Q: What are the two sequences?

A: The target is a DUF4926 domain-containing protein from Bacteroidota, possibly just one domain of it: MKDETIKILDIVALLKDLPNEKLLRGQIGTVVERYSDTDFEVEFSDNNGKTIFMLTLNTGDIMLLHNELVSA

The starting binder is a nanobody, numbered sequentially along its chain: QVQLVESGGGLVQAGGSLRLSCAASGFTFSKNVMYWYRQAPGKEREWVAAITRSGRVARYADSVKGRFTISRDNAKNTVYLQMNSLKPEDTAVYYCNVDVRTSSGDFIEYWGQGTQVTVSA

The predicted pose of the binder on its target:
Amino acid sequence: MKDETIKILDIVALLKDLPNEKLLRGQIGTVVERYSDTDFEVEFSDNNGKTIFMLTLNTGDIMLLHNELVSA
Amino acid sequence: QVQLVESGGGLVQAGGSLRLSCAASGFTFSKNVMYWYRQAPGKEREWVAAITRSGRVARYADSVKGRFTISRDNAKNTVYLQMNSLKPEDTAVYYCNVDVRTSSGDFIEYWGQGTQVTVSA
């Protein structure tokens, strides 16, 4: 399901649980670096913003979230 | 056989500086985000800093911003923590940490054994 270009500052959702990182499918993250068309650094934070997790994730791990309506 | 070995800790007076190093092996260092955590006596382990695999983006806990700098040298498989303007409340065991991606796509978390930093008044 890769059909859109993901860019720095895009908002993404995690597509799978990462239990060792205490992250769940559906966690929302921000793209902070783009290494290729398929590989990104994604930043997640806790409720307070006190702990930052950054992971290298690929297009199979995340989905782009849209904040505006798309005309079909 | 992921190994993370911290060094550079010690006793220092308040206002002083230390530079911690974490030597890494057993994984592709340049493809992983690296972290520093610390644990003071009687407290939970807390996050201190993180740096992206390229080294271009770094993040810090509020308590250390402006005083600590994380950096990395991917040619030497080493991550550093430069600690300036040290305070007694920085006294802790400092750990480096990494989440390494397995072939199944899951991550496994690894910790070093830690290095003691003691800041005296």

Q: Where does it sit?

A: In the model, it covers the target's strands around Glu33, Glu41, Glu43 and Ile52 to Leu57, with CDR3 reaching the loop from Lys16 to Lys22. All structures and outcomes here are computed predictions, not measurements.

Q: What happens with D99F and E109T in CDR3?

A: The mutant ranks better and becomes the parent sequence. Binder Asp99 lay near the like charge of target Glu21. Phe99 removes that charge, keeps touching Glu21 and Leu55, and adds packing on target Phe53. Position 109 only grazes the target either way, so Phe99 is the likelier cause, though it is not isolated.

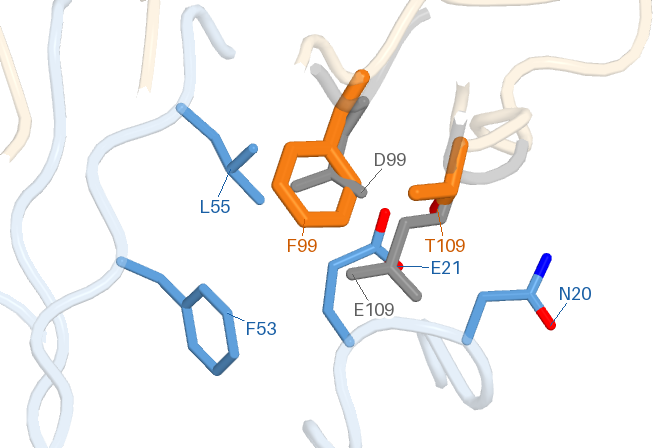
D99F and E109T near target Asn20, Glu21, Phe53 and Leu55, with old side chains gray, new ones orange and target residues blue. The close-ups each come from a single predicted structure, whose polar contacts are dashed; the text follows the consensus of the predictions, so the two can differ.

Q: And R53Q, F99I and D106A?

A: They rank far worse, with no reliable placement on the target. In the parent sequence, CDR2's Arg53 rests on target Tyr35 and hydrogen-bonds to Glu41 through its backbone, while Asp106 hardly reaches target Lys16. Shortening Arg53 or losing the Phe99 ring could be responsible.

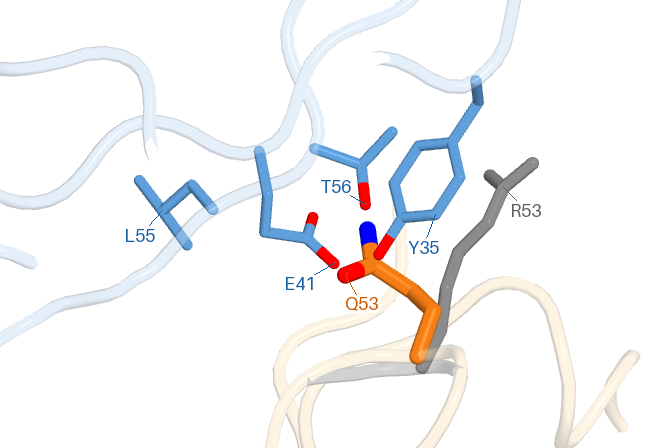
R53Q, overlaid on the parent pose, near target Tyr35, Glu41, Leu55 and Thr56.

Q: What about Y35F, R53V, R59Y and R101K?

A: This mutant also ranks far lower, and its position is uncertain. Binder Tyr35, in CDR1, hydrogen-bonded to the backbone of target Met54, and phenylalanine lacks its hydroxyl. Arg59 and Arg101 formed salt bridges with target Glu43 and Asp61. With Arg53 changed too, the cause cannot be singled out.

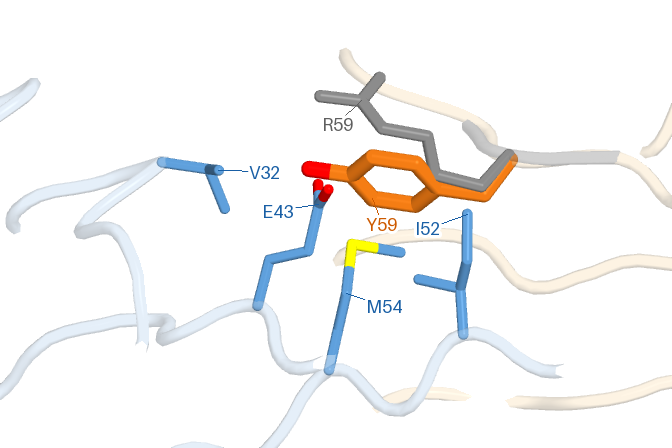
R59Y, overlaid on the parent pose, near target Val32, Glu43, Ile52 and Met54.

Q: How do K31A, R53L and D106Y fare?

A: They rank far worse, without a dependable pose. Binder Lys31 and Asp106 only brushed the target, so suspicion falls on losing Arg53, whose positive charge may suit this acidic face.

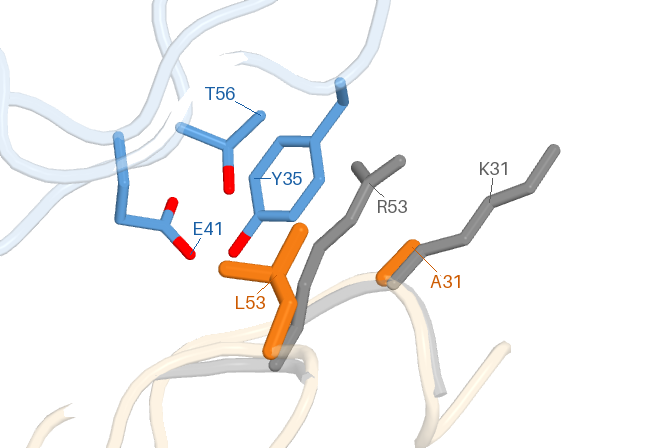
R53L and K31A, overlaid on the parent pose, near target Tyr35, Glu41 and Thr56.

Q: What do S54R and R59W do in CDR2?

A: The pair ranks far lower, leaving no clear binding arrangement. Binder Ser54 hydrogen-bonded to target Glu33, and Arg59 lay across Ile52 and Met54 while pairing with Glu43. Both replacements are bulkier, and tryptophan cannot form that salt bridge.

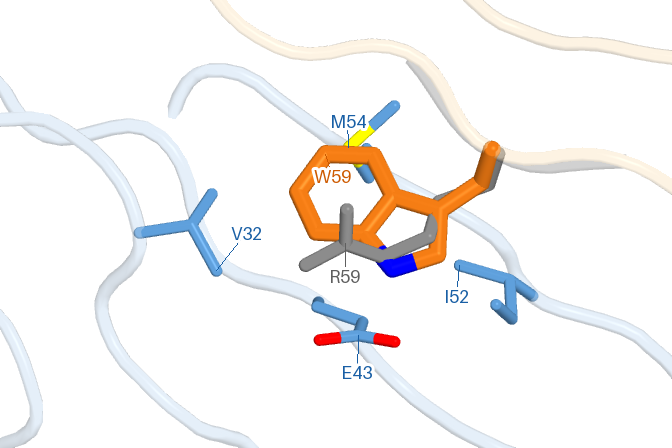
R59W near target Val32, Glu43, Ile52 and Met54.

Q: And V33H, R59I, R101Q and G105A?

A: Together they rank far worse, and no trustworthy complex emerges. Two salt-bridging arginines disappear. Histidine may also crowd the spot where binder Val33 met target Glu41 and Met54, and alanine may disturb the backbone bond from Gly105 to target Lys16.

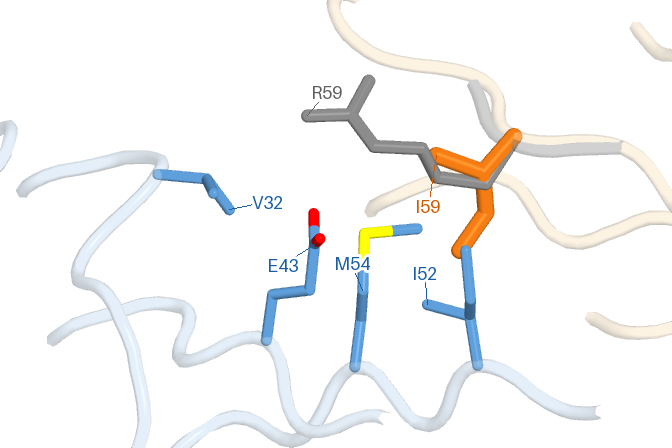
R59I, overlaid on the parent pose, near target Val32, Glu43, Ile52 and Met54.

Q: What comes of V33S, A50V and T52S?

A: This mutant ranks higher and is the new parent sequence. Binder Ser33 trades valine's packing for a hydrogen bond to the backbone of target Met54. Val50 packs against Met54, which alanine scarcely reached. Ser52 gives up threonine's Met54 contact but keeps the bond to target Glu33, and binder Val57 gains target Val32 and Met54. The three may jointly improve the fit around the methionine.

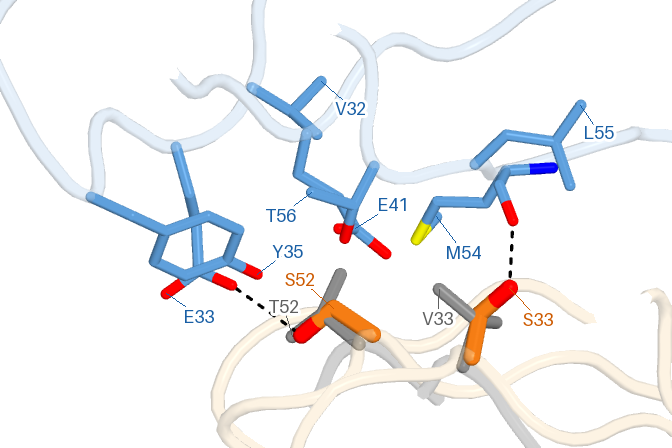
T52S and V33S near target Val32, Glu33, Tyr35, Glu41, Met54, Leu55 and Thr56.

Q: What about Y35T and R53Y?

A: They rank far lower. Binder Tyr53 still leans on target Tyr35, but binder Thr35 loses both the packing on target Phe53 and the bond to Met54. Threonine is probably too short, although losing arginine's charge may also matter.

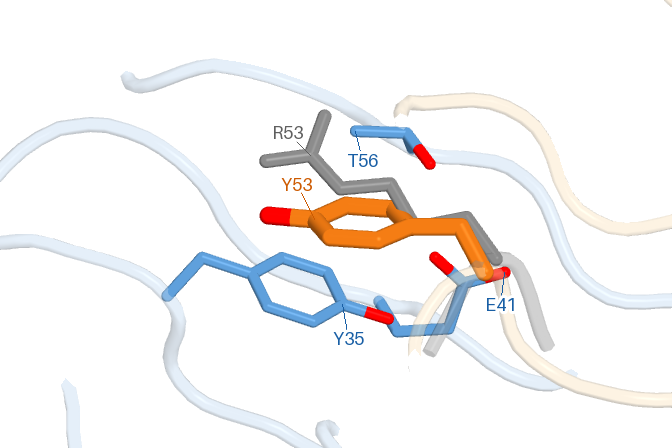
R53Y near target Tyr35, Glu41 and Thr56.

Q: How do I51V, R59Y and R101K compare?

A: The mutant ranks worse. Binder position 51 stays marginal, and Lys101 keeps the salt bridge to target Asp61. Tyr59 adds packing on target Met54 but cannot pair ionically with Glu43, which is the likeliest cost.

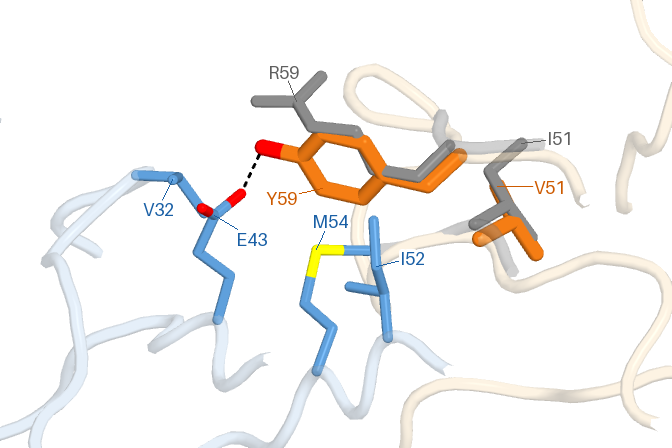
R59Y and I51V near target Val32, Glu43, Ile52 and Met54.

Q: And Y35H, V50Y, I51T and F107Y?

A: They rank far worse, despite new contacts. Binder His35 keeps tyrosine's partners, Thr51 stays peripheral, and Tyr107 adds hydrogen bonds to target Asp61 and the Asn58 backbone. Tyr50 spreads onto target Thr51 and Phe53, while binder Trp47 and Arg59 lose target Ile52. The larger ring at 50 may displace its neighbours, but the contacts do not clearly explain so large a drop.

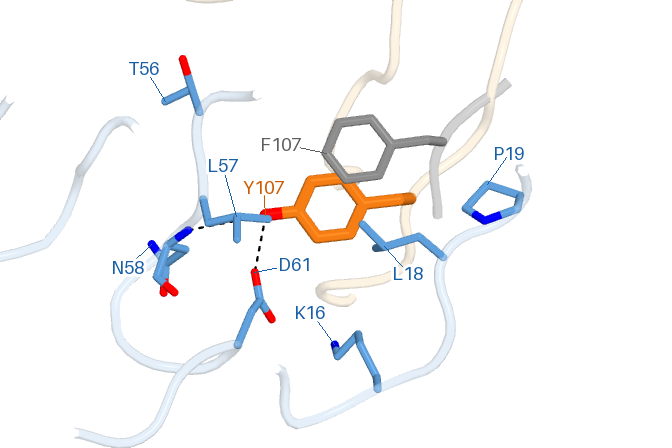
F107Y near target Lys16, Leu18, Pro19, Thr56, Leu57, Asn58 and Asp61.

Q: What happens with K31Q, S54D and F99Y?

A: The mutant ranks about the same, so the parent sequence stays. Binder Tyr99 keeps the ring on target Phe53 and Leu55 and adds Glu21, while Gln31 remains marginal. Asp54 swaps a hydrogen bond for a like charge near target Glu33, and binder Arg56 loses its salt bridge there. Those losses are either tolerated or offset.

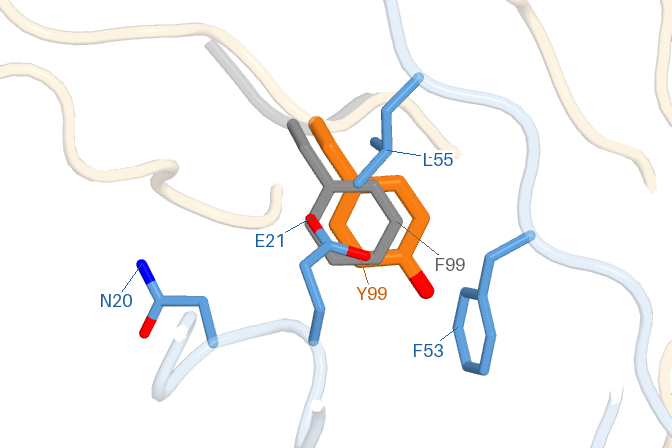
F99Y near target Asn20, Glu21, Phe53 and Leu55.

Q: What about V50I, S52E, R56Y and V57L?

A: These rank far lower, with no settled pose. Binder Ser52 and Arg56 both bonded to target Glu33, so the mutations add an acid beside it and remove a positive partner. Enlarging both valines may also crowd target Met54.

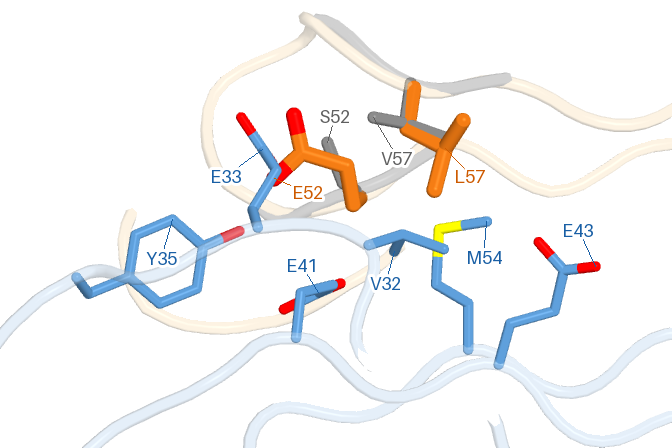
S52E and V57L, overlaid on the parent pose, near target Val32, Glu33, Tyr35, Glu41, Glu43 and Met54.

Q: And Y35R with F99R?

A: The pair ranks worse. Binder Arg99 keeps target Phe53 and Leu55 and gains a salt bridge to Glu21. However, Arg35 only skims target Phe53 and Met54, losing tyrosine's hydrogen bond, and binder Gly105 releases target Lys16. The new charge pair apparently does not compensate.

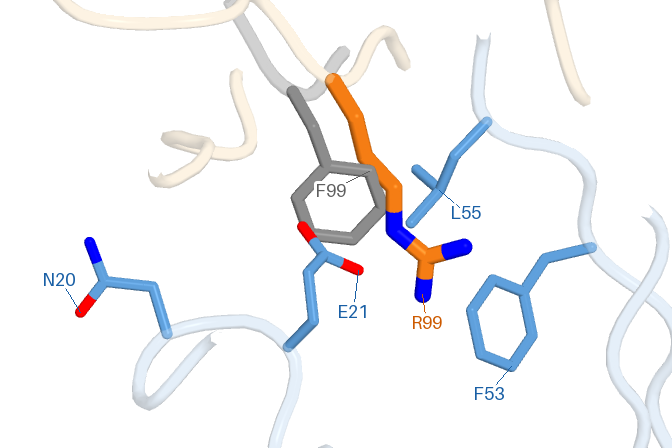
F99R near target Asn20, Glu21, Phe53 and Leu55.

Q: How do S33T, I51Y and S52D fare?

A: They rank far worse, and the binder cannot be placed reliably. Asp52 would put a negative charge where serine met target Glu33 and Glu41, suggesting repulsion. Added bulk at binder positions 33 and 51, both near target Met54, could contribute.

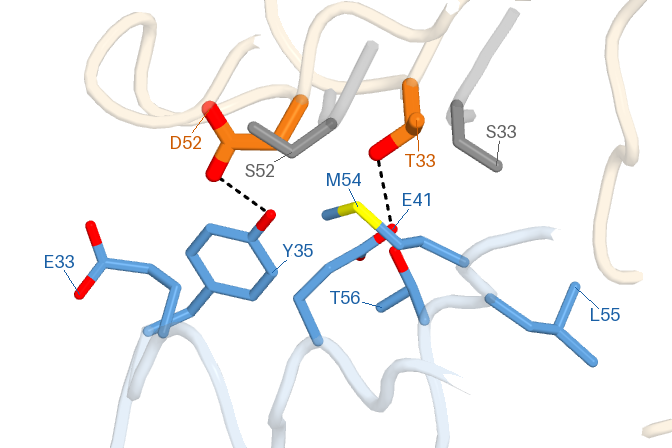
S52D and S33T near target Glu33, Tyr35, Glu41, Met54, Leu55 and Thr56.

Q: What do N32S, G105D, F107M and T109E do?

A: This mutant ranks better and takes over as the parent sequence. Binder Asp105 replaces glycine's backbone bond with a salt bridge to target Lys16, whose backbone bond now comes from binder Ser104. The restored Glu109 pairs with target Lys22. Met107 keeps target Leu18 and Pro19 but loses Leu57, and position 32 has no lasting contact either way. Matching the two lysines with acids plausibly explains the gain.

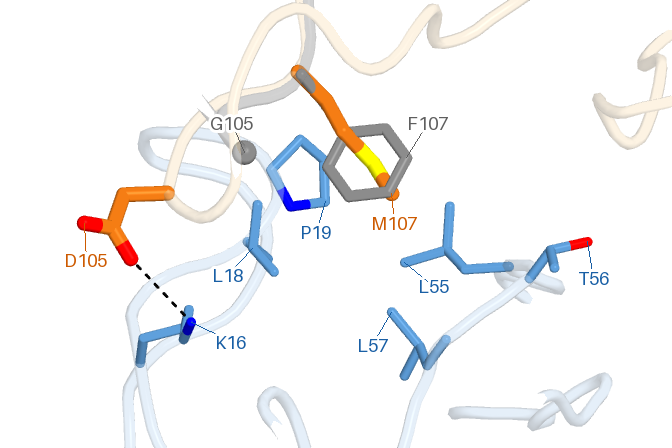
F107M and G105D near target Lys16, Leu18, Pro19, Leu55, Thr56 and Leu57.

Q: And S52G, R56G, F99Q and M107F?

A: The mutant ranks far lower. The glycines lose the hydrogen bond and salt bridge to target Glu33. Binder Gln99 just grazes target Leu55, where phenylalanine covered Pro19, Lys22, Phe53 and Leu55. Phe107 adds target Leu55 and Leu57, seemingly too little in return.

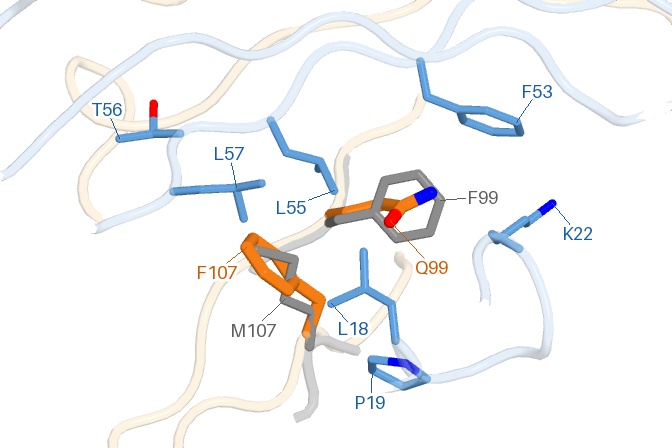
M107F and F99Q near target Leu18, Pro19, Lys22, Phe53, Leu55, Thr56 and Leu57.

Q: Which design is best overall?

A: The one carrying N32S, V33S, A50V, T52S, D99F, G105D and F107M. It ranks far better than the start, and its predicted interface is moderately confident: QVQLVESGGGLVQAGGSLRLSCAASGFTFSKSSMYWYRQAPGKEREWVAVISRSGRVARYADSVKGRFTISRDNAKNTVYLQMNSLKPEDTAVYYCNVFVRTSSDDMIEYWGQGTQVTVSA

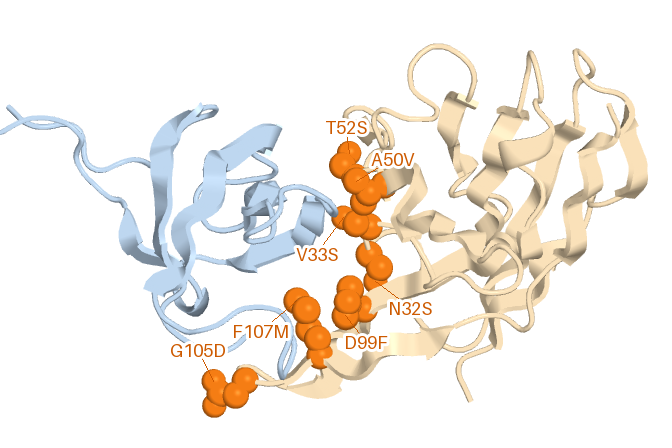
The final complex, with the target pale blue, the binder pale orange and side chains that differ from the start as orange spheres.

Q: What does this target want from a binder?

A: The predictions favor a hydrophobic centre with matched charges around it, though mutations always came in groups, so individual roles are inferred. Target Phe53, Met54 and Leu55 suit an aromatic ring at binder position 99, Tyr35 and Ser33 bonding to the Met54 backbone, and modest valines at 50 and 57.

The target's acids suit a small hydroxyl at binder position 52, with Arg56 for Glu33, Arg59 for Glu43 and a positive residue at 101 for Asp61. Target Lys16 and Lys22 suit acids at 105 and 109, with a hydrophobic side chain at 107 against Leu18 and Pro19.

Every mutant replacing binder Tyr35, Arg53 or Arg59 ranks lower, so those are best kept. The predictions also argue against acids at 52, bulk at 50 and giving up the ring at 99.